Editing a minibinder against a Toprim domain-containing protein

The target is a Toprim domain-containing protein from Bacillota.

Target sequence: MGGKVIIVEGKTDAERLKSILAEPVTFVLTHGTPGPRALEAIEALRADEVYVFVDADFSGERIRRAVAEALPEARHLFTRKMYREIATTPLVHLAEVLMRAHFAVDLKAVRRAVEAEAEADPELRQALRRLYVRERRKPR

Starting binder sequence: GMTEAEFHRRDDELNEGLRRMKAEFAALPSTKGNRIESKAQELFFYFQIIDVMEEYAEALAAR

Computed backbone of the complex, before any changes:
């Protein structure tokens, strides 16, 4: 079938990544360490590229090992080490990981999310404005 | 797909831009524990990262 597959642990991880992707991606959800049948099903998709993007914990490491053994050409994506889960990683950092792996990323969606956070608190909005004046950097 | 050499070249280009931005962020003045100012610096940094990524994406599309 071609295309790209991302193996993730759960539905909310897939939804979070999908919210900032600008190309079609097939998500495969695990519910623990995938067994031989699950790994064969992934291989049967005949994807051009397979990625593993799971949390940085013991269950995630077991998933990574199982996939690496069965699908050695799969690429592994990681959150920054200060963030353990996809759910708690800021969208900007998830976008960075995806863009470095050469996914098409919806940077407008990422920017809108940061803007919404900035607008939610008037003190924060004001502090951000002062910072821009002081640093004279252009927002995009 | 992309060749291994092309993959590494594109990764190097993006990483260089992001590394420069991270260095500029590290040079910003201390917020002295002020929670609002600290969060504002964080969001300012996010906008700079987004700018770098947009510039990279635009440059790639122009090739």
């Amino acid at each position: 079938m071609g295309g790209k597959v991302i193996i993730v642990e759960g539905k909310t991880d897939a939804e979070r990544l999908k919210s900032i992707l600008a190309e079609p991606v097939t998500f495969v959800l695990t519910h623990g360490t995938p067994g031989p049948r699950a790994l064969e099903a992934i291989e049967a998709l005949r994807a051009d590229e397979v990625y593993v993007f799971v949390d940085a914990d013991f269950s995630g490491e077991r998933i990574r090992r199982a996939v690496a053994e069965a699908l050695p050409e799969a690429r592994h994506l990681f959150t920054r080490k200060m963030y353990r889960e996809i759910a708690t990683t800021p969208l900007v950092h998830l976008a960075e990981v995806l863009m470095r792996a050469h996914f098409a990323v919806d940077l407008k969606a990422v920017r809108r999310a940061v803007e919404a956070e900035a607008e939610a608190d008037p003190e924060l909005r004001q502090a951000l404005r002062r910072l821009y004046v002081r640093e004279r950097r252009k927002p995009r | 797909g992309m060749t291994e050499a092309e993959f590494h070249r594109r990764d190097d280009e993006l990483n260089e831009g992001l590394r420069r931005m991270k260095a500029e962020f590290a040079a910003l003045p201390s917020t002295k524990g002020n929670r609002i100012e600290s969060k504002a610096q964080e969001l300012f940094f996010y906008f700079q990262i987004i700018d770098v990524m947009e510039e990279y994406a635009e440059a790639l599309a122009a090739r």

All structures and binding outcomes here are computational predictions, and none has been measured.

Trial 1 puts valine in place of the binder's Gln41 and tryptophan in place of Ile50, and the calculation disfavors the pair against the starting baseline. Position 41 still touches target Leu131. The tryptophan keeps target Val92 and Arg111 but trades Val110 for Leu107, and the binder shifts, losing salt bridges to target Glu96 and Arg137 while gaining one to Arg80. The ring may be too bulky, though neither edit is tested alone.

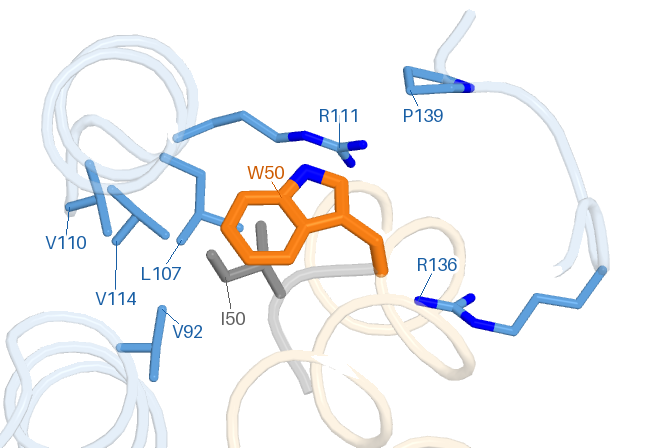
Tryptophan (new, orange) in place of Ile50 (old, gray), with target residues in blue, including Val92, Leu107, Val110 and Arg111. In every panel, a dashed line is a polar contact in that particular model; some don't hold up in repeat predictions, and the text doesn't count them.

In trial 2, isoleucine in place of Met53 makes the design far less likely to bind, by the model. From the binder's second helix, methionine lies against target Ala95, Glu96, Met99 and Leu107. Isoleucine loses Ala95, and salt bridges elsewhere break. A side chain branched near the backbone may fit here less well than a long, flexible one.

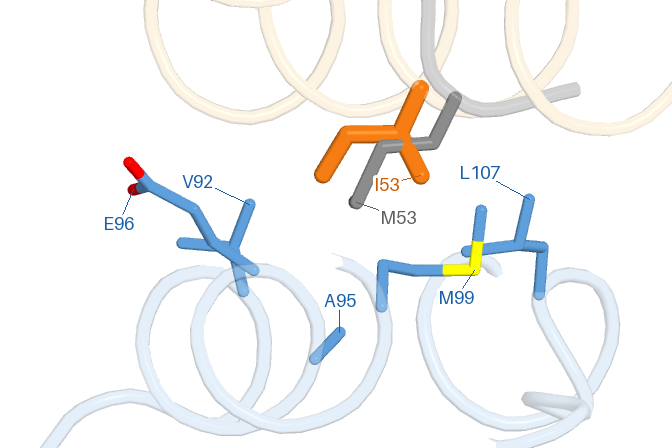
Isoleucine in place of Met53, with target Ala95, Glu96, Met99 and Leu107.

Trial 3, serine in place of Pro29, is disfavored by the calculation. This loop proline only grazes target Arg134, and serine makes no lasting contact. Binder Leu28 and Gln48 also lose their partners, so the proline's rigidity may help to position other residues.

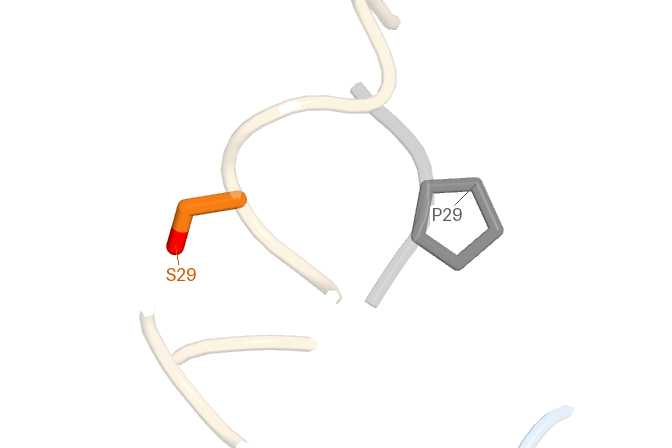
Serine in place of Pro29, with the old binder overlaid on the new pose and no target residue near enough to draw.

Trial 4 puts lysine in place of Phe44, and the model finds binding more likely. The phenylalanine, on the second helix, rests against target Leu131, Tyr132, Glu135 and Arg137. Lysine gives up Arg137, keeps Leu131 and Tyr132, and forms a salt bridge with Glu135. Its hydrocarbon stem and charged tip plausibly suit a greasy patch with an acidic edge. This design becomes the baseline.

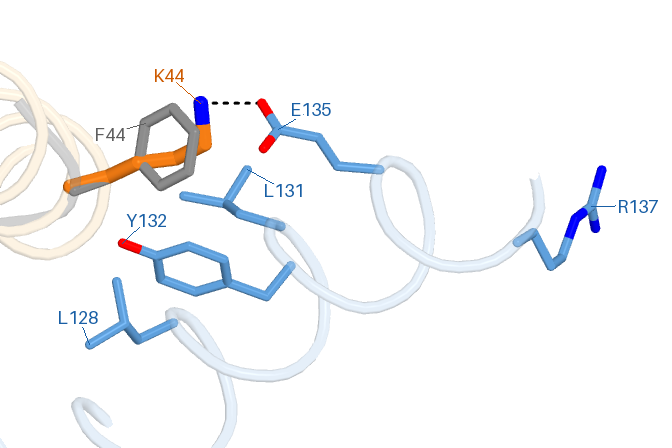
Lysine in place of Phe44, with target Leu131, Tyr132, Glu135 and Arg137.

With leucine in place of Met53, trial 5 is less likely to bind, by the model. Leucine touches the same target residues as methionine, so the local contacts do not explain the result. Its branched shape may nudge the binder, since binder Asp11 loses target His102 and binder Tyr46 loses target His93.

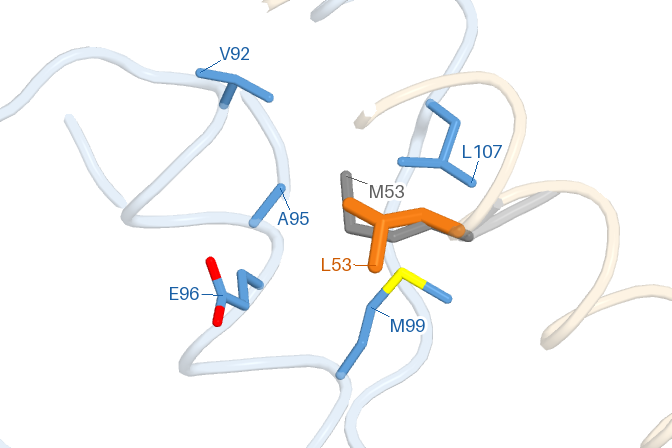
Leucine in place of Met53, with target Ala95, Glu96, Met99 and Leu107.

Trial 6 combines valine in place of Leu43 with asparagine in place of Phe47, and the calculation disfavors it. Leucine reaches target Val114, Glu117, Ala118 and Leu124, whereas valine meets only Leu128. Asparagine exchanges the ring's contacts with target Val114 and Glu115 for a hydrogen bond to Arg111. Thinner nonpolar packing in the middle of the second helix is a likely cause, from either edit or both.

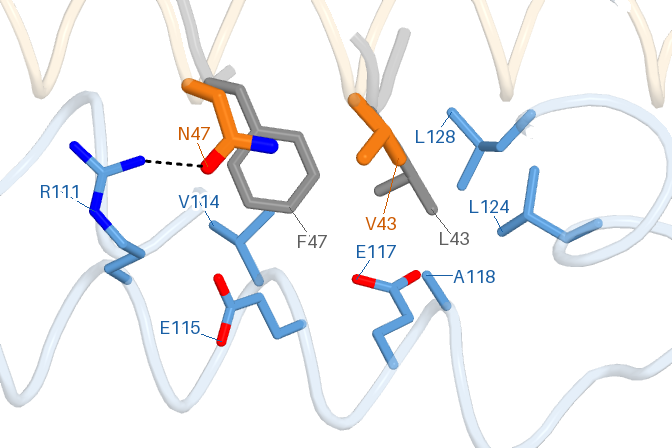
Valine in place of Leu43 and asparagine in place of Phe47, with target Arg111, Val114, Leu124 and Leu128.

In trial 7, asparagine in place of Lys39 and valine in place of Tyr56 are strongly disfavored by the calculation. The short, neutral asparagine loses the salt bridge to target Glu117 and only brushes Leu124. Valine, like tyrosine, touches target Met99. Polar links to target His102 and Glu96 also disappear, and the cost cannot be divided between the edits.

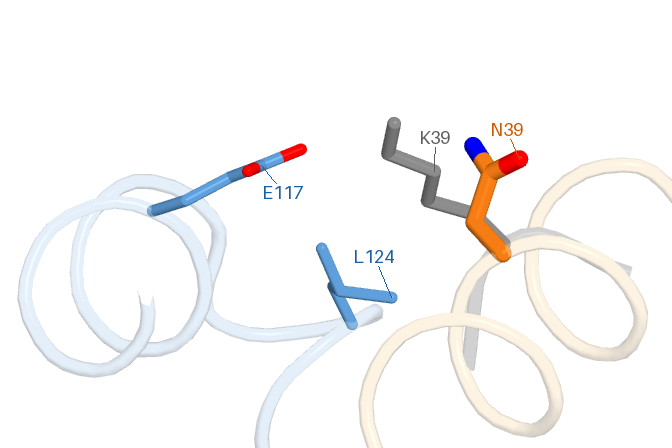
Asparagine in place of Lys39, with target Glu117 and Leu124.

Trial 8 puts methionine in place of both Gly1 and Asp11, and the design is more likely to bind, by the model. Position 1 has no stable partner before or after. Position 11 leaves its hydrogen bond with target His102 to lie against Glu96, and the first helix rearranges its contacts. Binder Glu4 now hydrogen-bonds to target His102, binder Phe7 meets target Met99, and binder Asp12 pairs with target Arg100, while binder Leu18 and Lys22 release target Glu96. Both edits join Lys44 in the baseline.

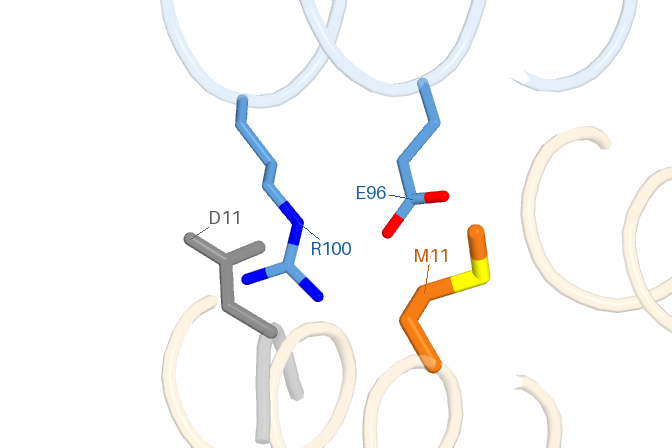
Methionine in place of Asp11, with target Glu96 and Arg100 and the old binder overlaid on the new pose.

Trial 9, with glutamate in place of Lys22 and tryptophan in place of Tyr56, leaves the prediction about level. Glutamate loses lysine's hydrogen bond to target Tyr83, and tryptophan only skims target Met99, which binder Phe7 also leaves. These contacts seem dispensable, unless the edits offset each other. The baseline stays.

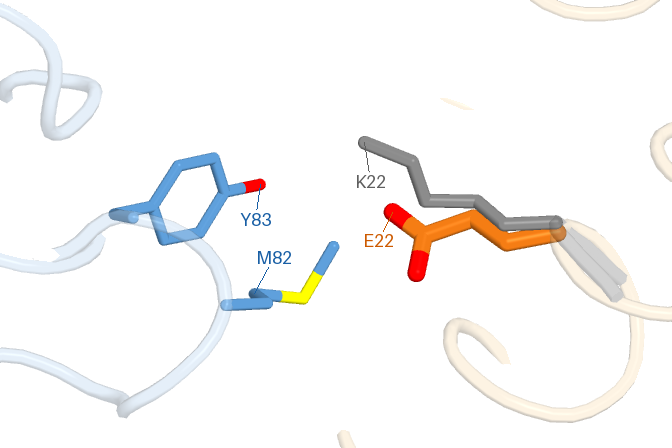
Glutamate in place of Lys22, with target Met82 and Tyr83.

Trial 10 puts glutamate in place of Met11 and isoleucine in place of Tyr56, and by the model binding becomes far less likely. Isoleucine still touches target Met99, but glutamate finds no steady partner, and the contacts gained by binder Glu4, Phe7 and Asp12 vanish. An acid may be unwelcome beside target Glu96, although the isoleucine could contribute too.

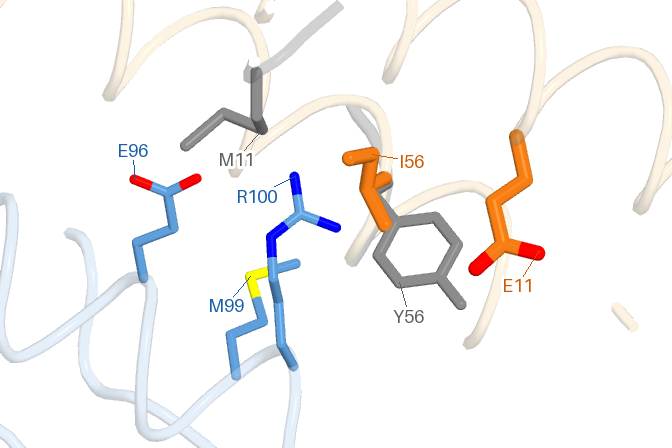
Glutamate in place of Met11 and isoleucine in place of Tyr56, with target Glu96, Met99 and Arg100.

In trial 11, aspartate in place of Glu54 is neither favored nor disfavored by the calculation. The shorter acid keeps both the contact with target Leu107 and the salt bridge to Arg111, suggesting some freedom in side-chain length. The edit is not kept.

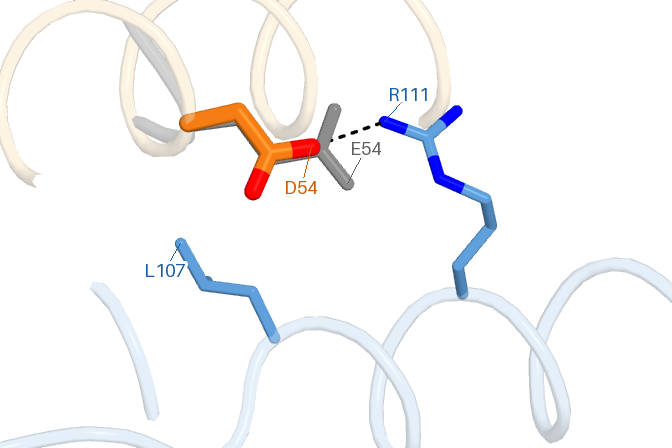
Aspartate in place of Glu54, with target Leu107 and Arg111.

Phenylalanine in place of Glu55, in trial 12, leaves the design about as likely to bind, by the model. Neither side chain holds a contact with the target, which probably explains why so large a chemical change matters so little. The baseline is unchanged.

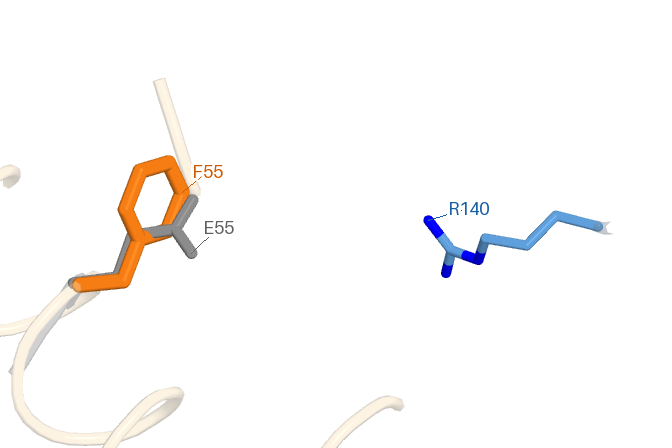
Phenylalanine in place of Glu55, with target Arg140.

Trial 13 pairs arginine in place of Glu37 with glutamine in place of Glu54, and the calculation shows no real preference. Position 37 goes from glancing contacts with target Ala127, Arg130 and Leu131 to none that persist. Glutamine keeps target Leu107 but loses the salt bridge to Arg111, so a charge at binder position 54 appears optional. Neither edit carries forward.

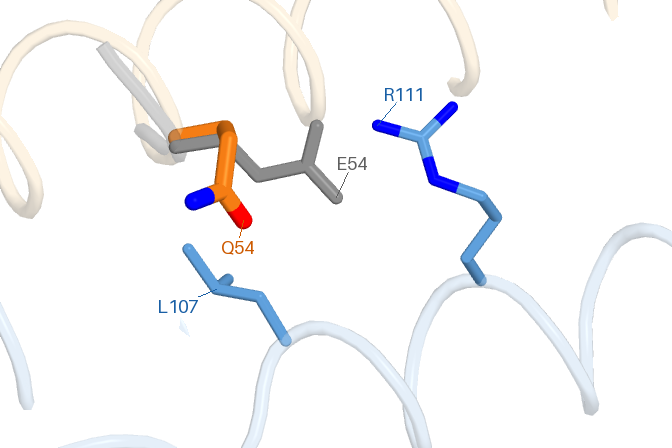
Glutamine in place of Glu54, with target Leu107 and Arg111.

Trial 14 has leucine in place of Ile36 and glutamine in place of Met53, and the model rates it about even with the baseline, which stays. Leucine keeps target Glu123 and adds Leu124. Glutamine loses target Ala95 and Glu96, retains Met99 and Leu107, and hydrogen-bonds to the backbone of Val92. Being unbranched like methionine, it may fit where isoleucine and leucine fare poorly, though the edit at 36 could mask a cost.

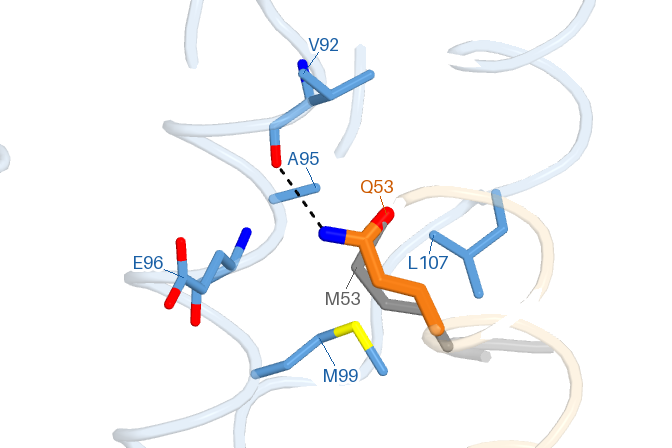
Glutamine in place of Met53, with target Val92, Met99 and Leu107.

In trial 15, arginine in place of Lys39 makes little difference to the calculation and is not adopted. Arginine preserves the salt bridge to target Glu117 and the contact with Leu124, so either long, positive side chain seems to serve.

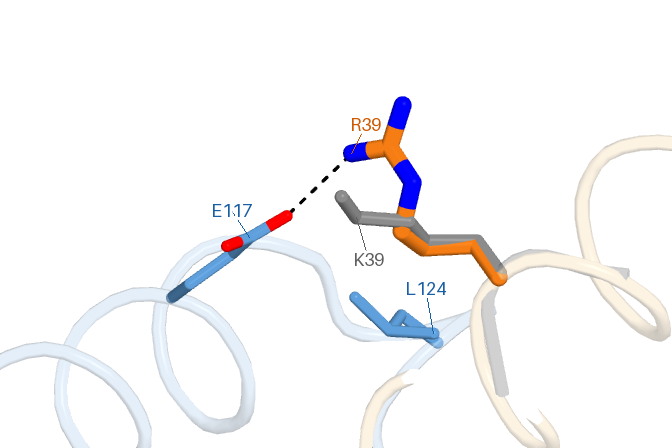
Arginine in place of Lys39, with target Glu117 and Leu124.

Trial 16 puts aspartate in place of Met11, and the calculation strongly disfavors it. Aspartate leaves target Glu96 and scarcely reaches His102. The first helix regains older contacts while binder Glu4, Phe7 and Asp12 lose theirs. Because binder Met1 remains, this reversal isolates position 11 and points to it as the source of the gain in trial 8. Both acids tried here give this pattern, consistent with repulsion by target Glu96 or the loss of methionine's packing.

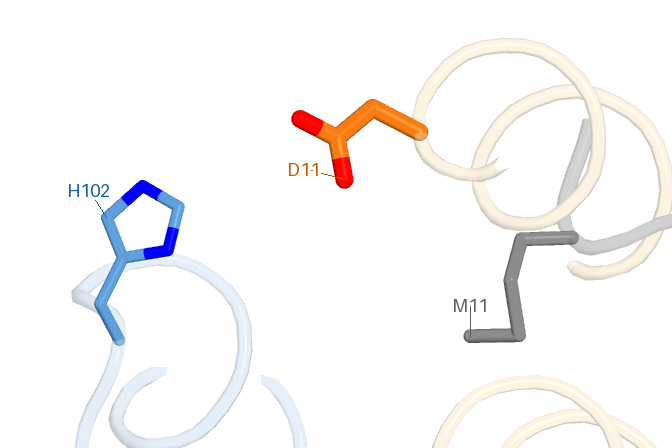
Aspartate in place of Met11, with target His102 and the old binder overlaid on the new pose.

With isoleucine in place of Lys22, trial 17 is about as likely to bind as the baseline, by the model. A hydrogen bond to target Tyr83 gives way to nonpolar contact with Met82, suggesting that this position accepts varied chemistry. The edit is not kept.

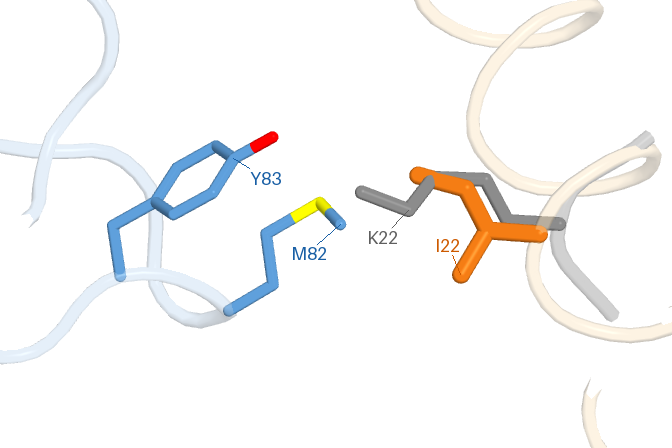
Isoleucine in place of Lys22, with target Met82 and Tyr83.

The best design overall comes from trial 8, with methionine in place of Gly1 and Asp11 and lysine in place of Phe44. By the model it is far more likely to bind than the start, and its interface is predicted with confidence.

Final binder sequence: MMTEAEFHRRMDELNEGLRRMKAEFAALPSTKGNRIESKAQELKFYFQIIDVMEEYAEALAAR

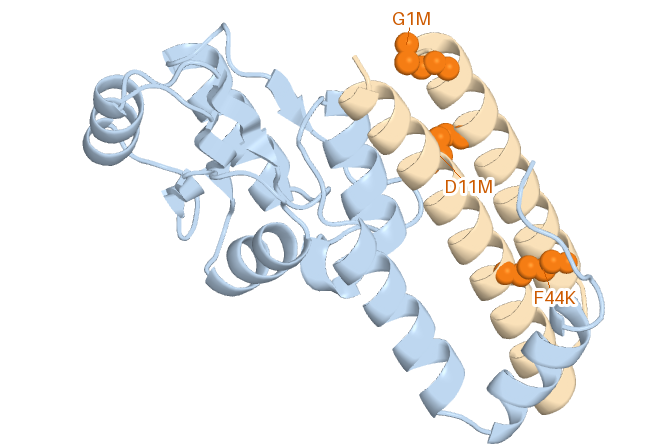
The whole final complex, with the target pale blue, the binder pale orange and the side chains changed from the start as orange spheres.

Against this target, the predictions favor a second helix that lays Leu43, Tyr46, Phe47, Ile50 and Met53 across the target surface around Val92, Leu107, Val114 and Leu124. Binder position 53 appears to want a long, unbranched side chain. The calculation also favors lysine at 44, by target Glu135, and accepts lysine or arginine at 39, by target Glu117. On the first helix it favors methionine at 11, against target Glu96, with support from binder Glu4, Phe7 and Asp12. Binder positions 22, 37, 54 and 55 tolerate the edits tried.

The predictions argue against an acid at binder position 11, isoleucine or leucine at 53, and serine in place of Pro29. With less certainty, because the edits come in pairs, they also argue against tryptophan at 50, smaller side chains at 43 and 47, and removing the positive charge at 39.